Interviewer: What surface of the target does this binder cover?

Designer: A mostly helical face of an Hpt domain-containing protein from Brevundimonas, plus the loop at the start of the chain. It mixes small and hydrophobic residues with charged ones. Every structure and outcome here is predicted, and none is measured.

Interviewer: The target sequence is: MSGIPEALRARFVERCRADLETLEGRPDQGVLHRLAHGLSGAGGTFGHPEISGAAGRIDDVLADGGEPEPGDLDALADALRAVIRSAG

The starting design, an 80-residue minibinder, is: SMTLEEFKEKVISAYKNRNPLSYDELEELIEEAKKEISIEEIVKFFKKVADKIGEDLEELKEILEHIDPEFKEEFEKLEQ

Predicted structure:
């Protein structure tokens, strides 16, 4: 019988706090790309498709050499805030 | 039974379609794969593709170690 262990969930919440702080600091595209790439996978694994969705769109645009939409950056920040808020 | 190639295809296909495996799905897949595929081979696969599938390798290691502690030893062997 499985479910996400509390320790792994707590670590993911801590990652969300750190990544939100990074994102709000207006990171360069290399930093943003790594952040979006990691959250694209981890968001889905921890049951947060809104994170993986927004992060995935940002990751794709950066992989193609483009510039992310401001709306996707806002959506990612909002999704991170929601996770942090519900964790208390 | 699941071959190494079938295991790889399932993992890559899920992430390619922007539907990353949930923890429960990953656990079930790993338990099934272990029946026919060594943990060493599973580790080698994940190490090669972590950046393709959007997972931080360190976070993936923690998840896999929680599923089966033998993963930790195998990752450490390959990182030397």
């Amino acid at each position: 019988m499985s479910g996400i262990p509390e320790a792994l969930r707590a670590r993911f919440v801590e990652r969300c706090r750190a990544d939100l702080e990074t994102l709000e600091g207006r990171p360069d595209q290399g930093v943003l790309h790594r952040l979006a790439h990691g959250l694209s996978g981890a968001g889905g694994t921890f049951g947060h498709p809104e994170i993986s969705g927004a992060a995935g769109r940002i990751d794709d645009v950066l992989a193609d050499g483009g510039e992310p939409e401001p709306g996707d950056l806002d959506a990612l920040a909002d999704a991170l805030r929601a996770v942090i808020r519900s964790a208390g | 039974s699941m071959t190494l190639e079938e295991f790889k295809e399932k993992v890559i296909s899920a992430y390619k379609n922007r539907n990353p495996l949930s923890y429960d799905e990953l656990e079930e897949l790993i338990e099934e794969a272990k029946k026919e595929i060594s943990i060493e081979e599973i580790v080698k696969f994940f190490k090669k593709v972590a950046d393709k599938i959007g997972e931080d390798l360190e976070e993936l290691k923690e998840i896999l170690e929680h599923i089966d502690p033998e993963f930790k030893e195998e990752f450490e062997k390959l990182e030397q």

Each step makes swaps in the parent, the best design so far. What does E62M, in binder helix 4, do to binding?

Designer: The starting design has no reliable pose, so Glu62 has no contacts to describe. The swap strengthens predicted binding and is kept. Met62 rests against target Leu8, which probably prefers a hydrophobic neighbour to a carboxylate.

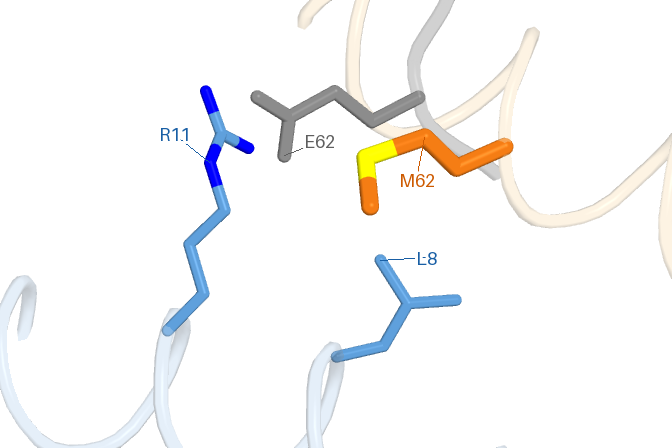
E62M with target Leu8 and Arg11, showing the old side chain in gray, the new in orange and target residues in blue. The close-ups each come from a single predicted structure, whose polar contacts are dashed; a bond that most other predictions lack is treated as absent in the text.

Interviewer: Binder His66, in helix 4, lies against target Pro5. Tighter or looser after H66Q?

Designer: Looser, as modelled, so His66 stays. Gln66 touches target Pro5 and Leu8, but target Arg11 loses its salt bridge with binder Asp56 and its packing with binder Glu59, which may outweigh the gain.

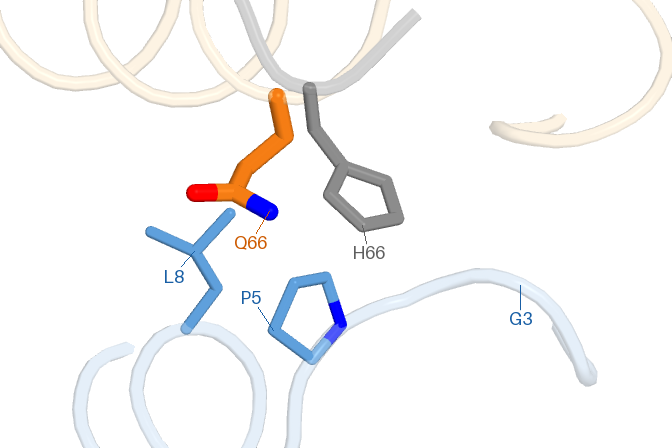
H66Q with target Gly3, Pro5 and Leu8.

Interviewer: In a binder loop, Arg18 hydrogen-bonds to target Ser40, touches Gly56 and pairs with Asp59 and Asp60. Binder Pro20 covers target Gly44, and binder Glu59, in helix 4, meets target Arg11, Arg15 and Phe46. With R18W+P20L+E59D, is binding predicted to drop?

Designer: Yes, sharply, and the parent stands. No dependable pose remains. Losing the charge at binder position 18 could matter, but these swaps cannot be separated here.

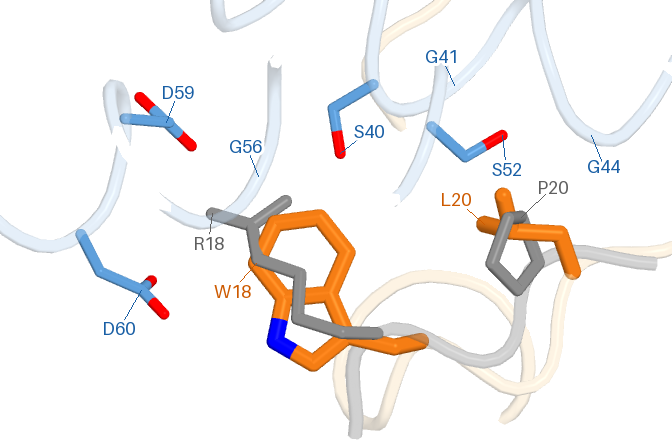
R18W and P20L with target residues including Ser40, Gly44, Asp59 and Asp60.

Interviewer: Binder Tyr15, in helix 1, touches target Gly41; binder Asp24, in helix 2, grazes target Gly3; and binder Glu59 pairs with target Arg15. Does Y15F+D24P+E59Q improve affinity?

Designer: No, predicted affinity drops, and the set is discarded. The pose becomes uncertain. A lost hydroxyl, a proline in a helix or a neutralized charge could each contribute.

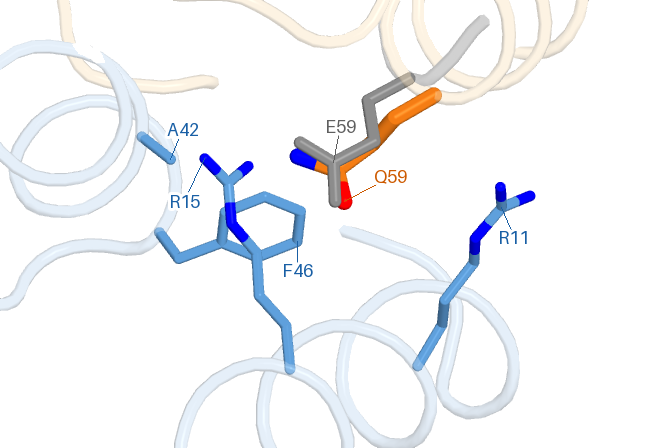
E59Q with target Arg11, Arg15, Ala42 and Phe46.

Interviewer: Binder Glu55, in a loop, hydrogen-bonds to target Thr45. What would you expect from E55L?

Designer: Probably much stronger binding, and this becomes the parent. Leu55 nestles against target Ala42 and Thr45, suggesting that this patch prefers a nonpolar side chain. Thr45 now hydrogen-bonds to binder Tyr15 and the Leu21 backbone. Binder Tyr23 also reaches target Leu8, though binder Glu59 stops packing against target Arg11.

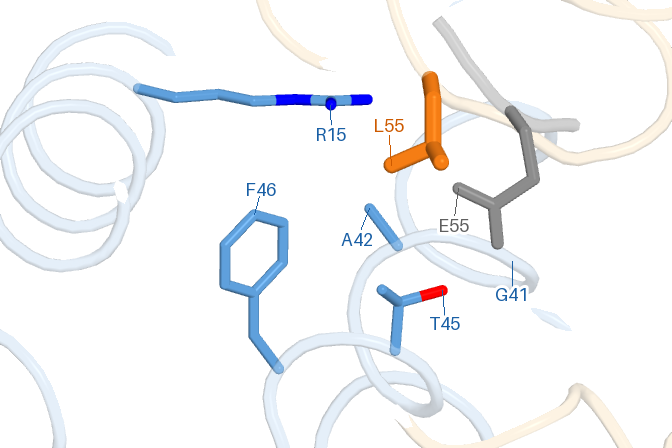
E55L with target Arg15, Gly41, Ala42, Thr45 and Phe46.

Interviewer: Binder Glu59 now touches target Leu8 and Phe46 and forms a salt bridge with Arg15. Predict the consequence of E59D for target engagement.

Designer: Probably far weaker engagement, so Glu59 stays. Asp59 pairs with target Arg11 and Arg15 and still touches Phe46. However, binder Tyr23, Gly54 and Glu58 lose their contacts with target Leu8, Arg15 and Arg11, respectively. The shorter side chain may satisfy its charge at the expense of the surrounding fit.

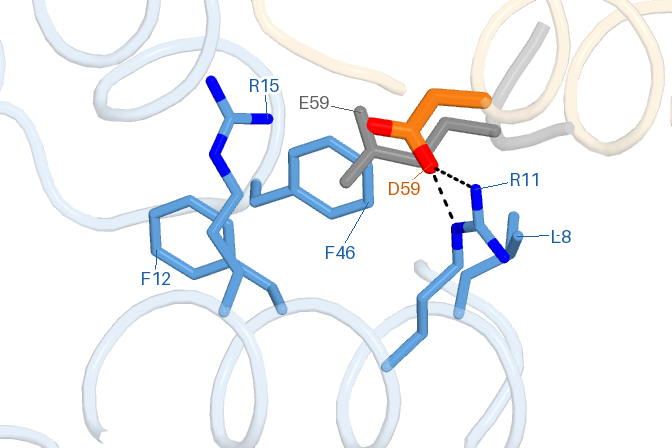
E59D with target Leu8, Arg11, Phe12, Arg15 and Phe46.

Interviewer: Binder Arg18 meets target Ser40, Gly56, Asp59 and Asp60. What does R18K do to binding?

Designer: Nothing notable; predicted binding holds steady and the parent is unchanged. Lys18 touches target Ser40 without the hydrogen bond but keeps the salt bridges, so either positive side chain seems to serve. A backbone hydrogen bond also links binder Lys52 to target His37.

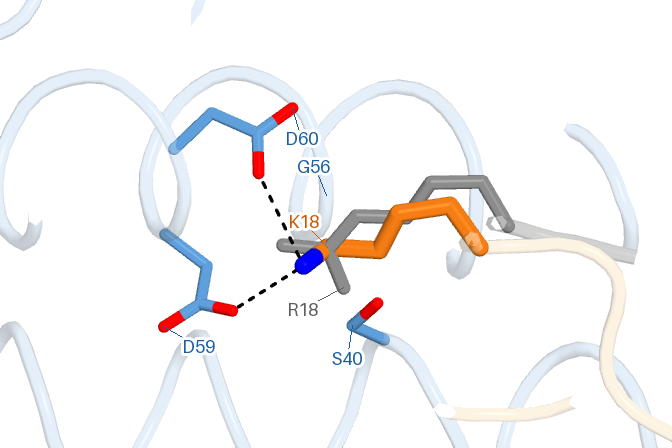
R18K with target Ser40, Gly56, Asp59 and Asp60.

Interviewer: Binder Ile53, in helix 3, only brushes target Gly41 and Ala42. Tighter or looser after I53G?

Designer: Much looser, by prediction, so it is dropped. Gly53 gains a backbone hydrogen bond to target His37 while binder Asp51 loses its own. Removing the side chain may destabilize the helix or the binder's internal packing.

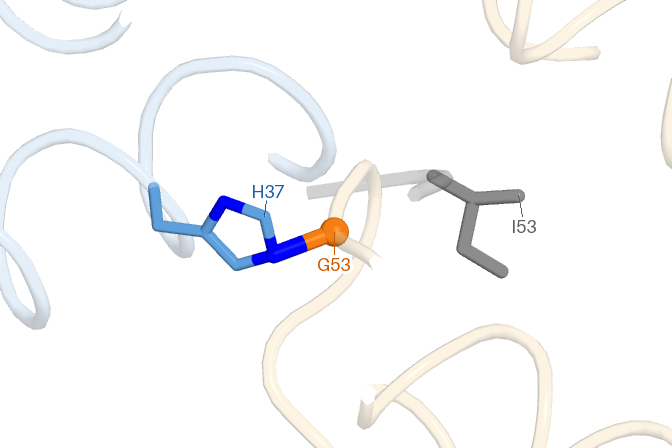
I53G with target His37, the old binder laid onto the new pose.

Interviewer: Binder Leu21, in a loop, and Asp51, in helix 3, make backbone hydrogen bonds to target Thr45 and His37, respectively. Binder Asp24 skims target Ser2 and Gly3. Assuming L21H+D24H+D51S, is binding predicted to drop?

Designer: Yes, steeply, and none is kept. Both bonds give way to faint contact, and binder His24 just grazes target Ser2. Binder Pro20 and Tyr23 come off target Gly44 and Gly3, although binder Lys52 bonds to target His37. The loop probably sits less snugly, but no single swap can be blamed.

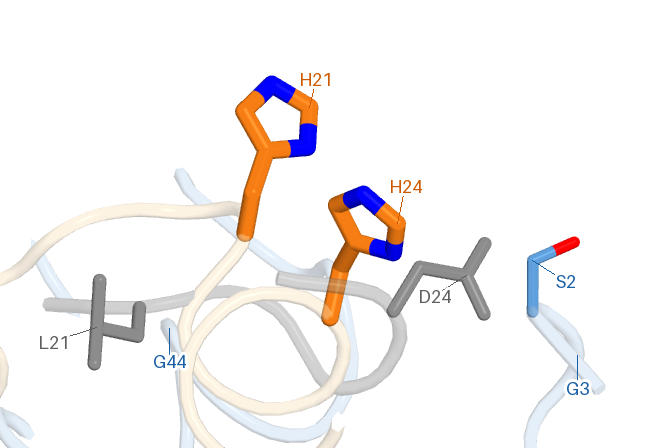
D24H and L21H with target Ser2, Gly3 and Gly44.

Interviewer: Back to binder Ile53 and its light contact with target Gly41 and Ala42. Does I53A improve affinity?

Designer: No, computed affinity drops, so Ile53 remains. Ala53 bonds backbone to backbone with target Ala42, but binder Leu55 loses its packing there. Alanine and glycine both falling short suggests that isoleucine's bulk helps position the neighbouring loop.

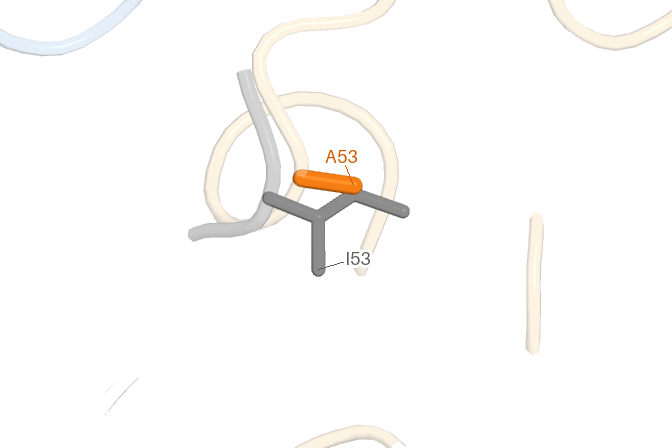
I53A, with no target residue close enough to draw.

Interviewer: Binder Arg18 still pairs with target Asp59 and Asp60. What would you expect R18V to do, if anything?

Designer: Probably weaken binding, so the parent stands. Val18 touches only target Gly56. New bonds from binder Lys52 to target His37 and binder Glu59 to target Arg11 apparently cannot compensate. Since lysine is tolerated, the position seems to need reach and positive charge.

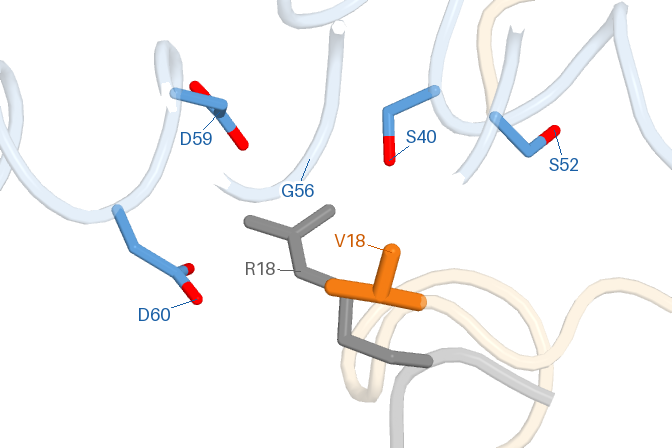
R18V with target Ser40, Ser52, Gly56, Asp59 and Asp60.

Interviewer: Besides those Arg18 bridges, binder Lys52, in helix 3, brushes target His37, and binder Asp56, in a loop, pairs with target Arg11. Predict the consequence of R18K+K52D+D56E.

Designer: Probably stronger engagement, and all three carry forward. Lys18 keeps the bridges, Asp52 makes a backbone hydrogen bond to target His37, and Glu56 holds target Arg11 while also lying against Arg15. R18K alone is neutral, so the gain may come from the other swaps, perhaps through glutamate's longer reach.

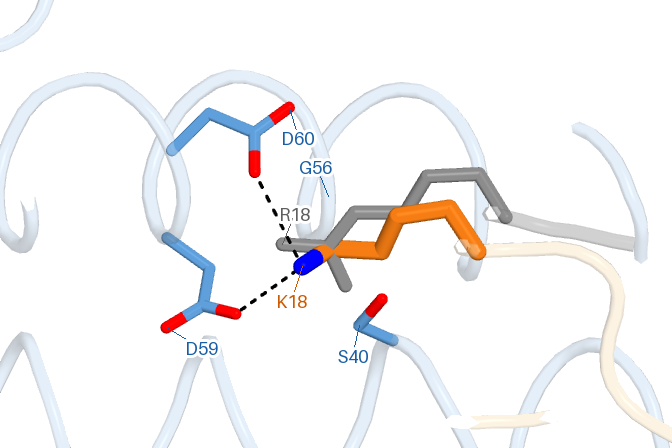
R18K with target Ser40, Gly56, Asp59 and Asp60.

Interviewer: Binder Lys47, in helix 3, has no consistent contact with the target. What does K47V do to binding?

Designer: It strengthens predicted binding and joins the parent. Val47 makes no lasting target contact either, so the contacts do not explain the gain.

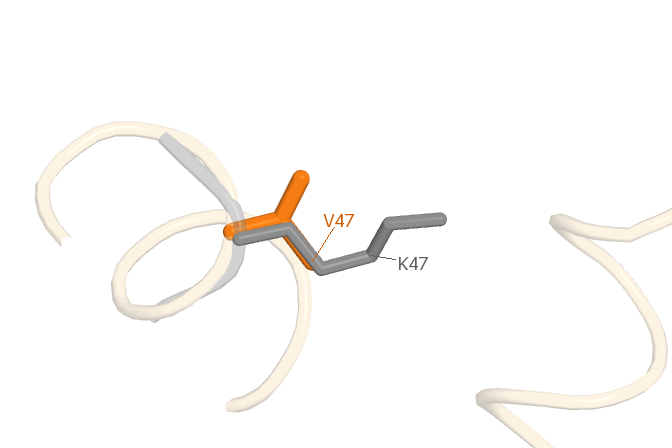
K47V, with no target residue near enough to show.

Interviewer: In this parent, binder His66 still rests on target Pro5. Tighter or looser after H66Q?

Designer: Far looser in the prediction, so His66 stays. Gln66 also touches Pro5, leaving the drop unexplained by contacts. Histidine's flat ring may fit against proline better, which would agree with both attempts.

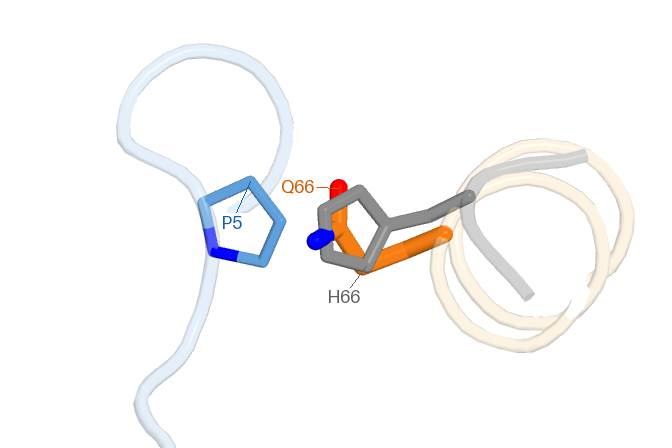
H66Q with target Pro5.

Interviewer: Binder Leu55 sits against target Ala42, Thr45 and Phe46. If L55M is introduced, is binding predicted to drop?

Designer: Yes, by a lot, and Leu55 is retained. Met55 keeps target Ala42 and Phe46 but loses Thr45, while binder Glu56 loses its packing and salt bridge with target Arg15. Hydrophobicity alone seems insufficient; leucine's branched shape probably fits better than either methionine or glutamate.

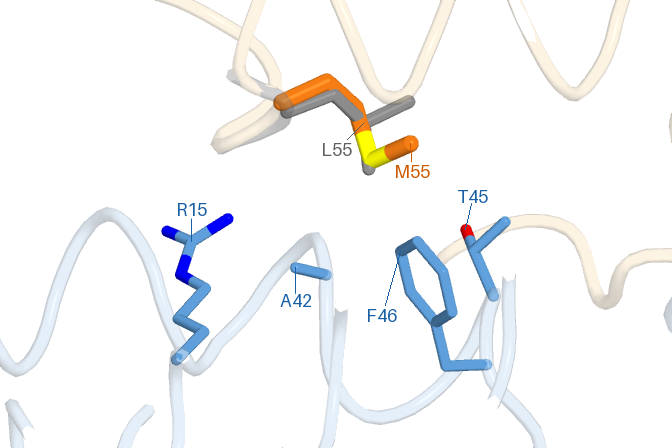
L55M with target Arg15, Ala42, Thr45 and Phe46.

Interviewer: Binder Ser22, in a loop, lightly touches target Gly44 and Thr45. Could you tell me whether S22M improves affinity?

Designer: No, modelled affinity is steady, and the parent keeps Ser22. Met22 makes the same glancing contacts, so its extra bulk apparently finds little to grip.

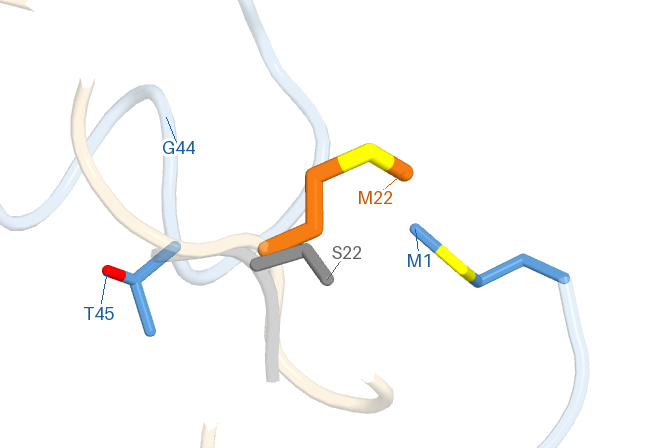
S22M with target Met1, Gly44 and Thr45.

Interviewer: Beside that lightly engaged Ser22, binder Tyr23 in helix 2 covers target Gly3, Ile4, Pro5 and Leu8 and bonds backbone to backbone with Thr45. Binder Glu59 meets target Leu8, Arg15 and Phe46. What do you predict for S22Q+Y23S+E59H?

Designer: Probably much weaker engagement, so the set is rejected. No trustworthy pose emerges. Removing both the aromatic ring and the charge facing target Arg15 is a plausible cause, though each swap's share is unknown.

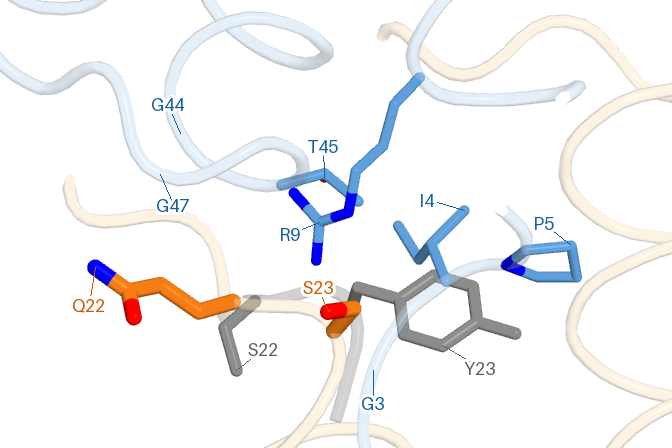
Y23S and S22Q with target residues including Gly3, Ile4, Pro5, Gly44 and Thr45.

Interviewer: Which design comes out best overall?

Designer: The one carrying R18K+K47V+K52D+E55L+D56E+E62M. It has a confidently modelled interface and is predicted to bind far better than the start. Its sequence is: SMTLEEFKEKVISAYKNKNPLSYDELEELIEEAKKEISIEEIVKFFVKVADDIGLELEELKMILEHIDPEFKEEFEKLEQ

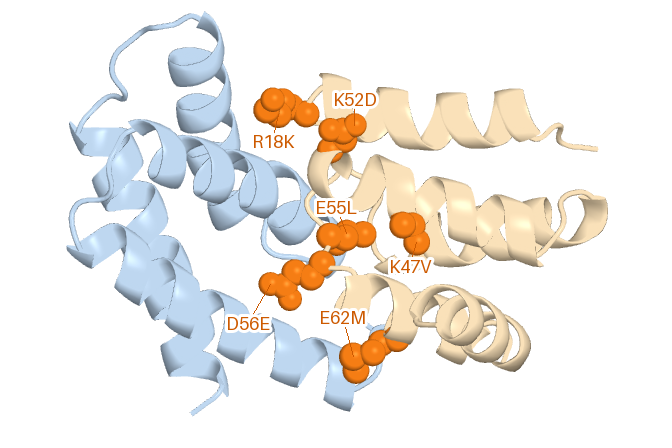
The whole final complex, with the target pale blue, the binder pale orange and side chains that differ from the start as orange spheres.

Interviewer: What does this target want from a binder?

Designer: The predictions favor well-fitted hydrophobic contacts: leucine at binder position 55 against target Ala42, Thr45 and Phe46, and methionine at 62 against target Ala7 and Leu8. Binder Tyr23 and His66 supply rings beside target Pro5, while binder Tyr15 and the backbone at 21 and 23 hydrogen-bond to target Thr45.

They also favor complementary charges with enough reach: lysine or arginine at binder position 18 for target Asp59 and Asp60, and glutamates at binder positions 56 and 59 for the patch formed by target Arg11 and Arg15. Binder Glu56 and Asp52 are supported only as part of a combined change. Binder Ile53 and Val47 are favored despite little or no target contact.

In the binder, the predictions argue against removing the charge at 18, shrinking 53 or disturbing the loop around 21. Even mild-looking swaps such as E59D, L55M and H66Q cost predicted binding, so shape and length appear to matter alongside charge and polarity.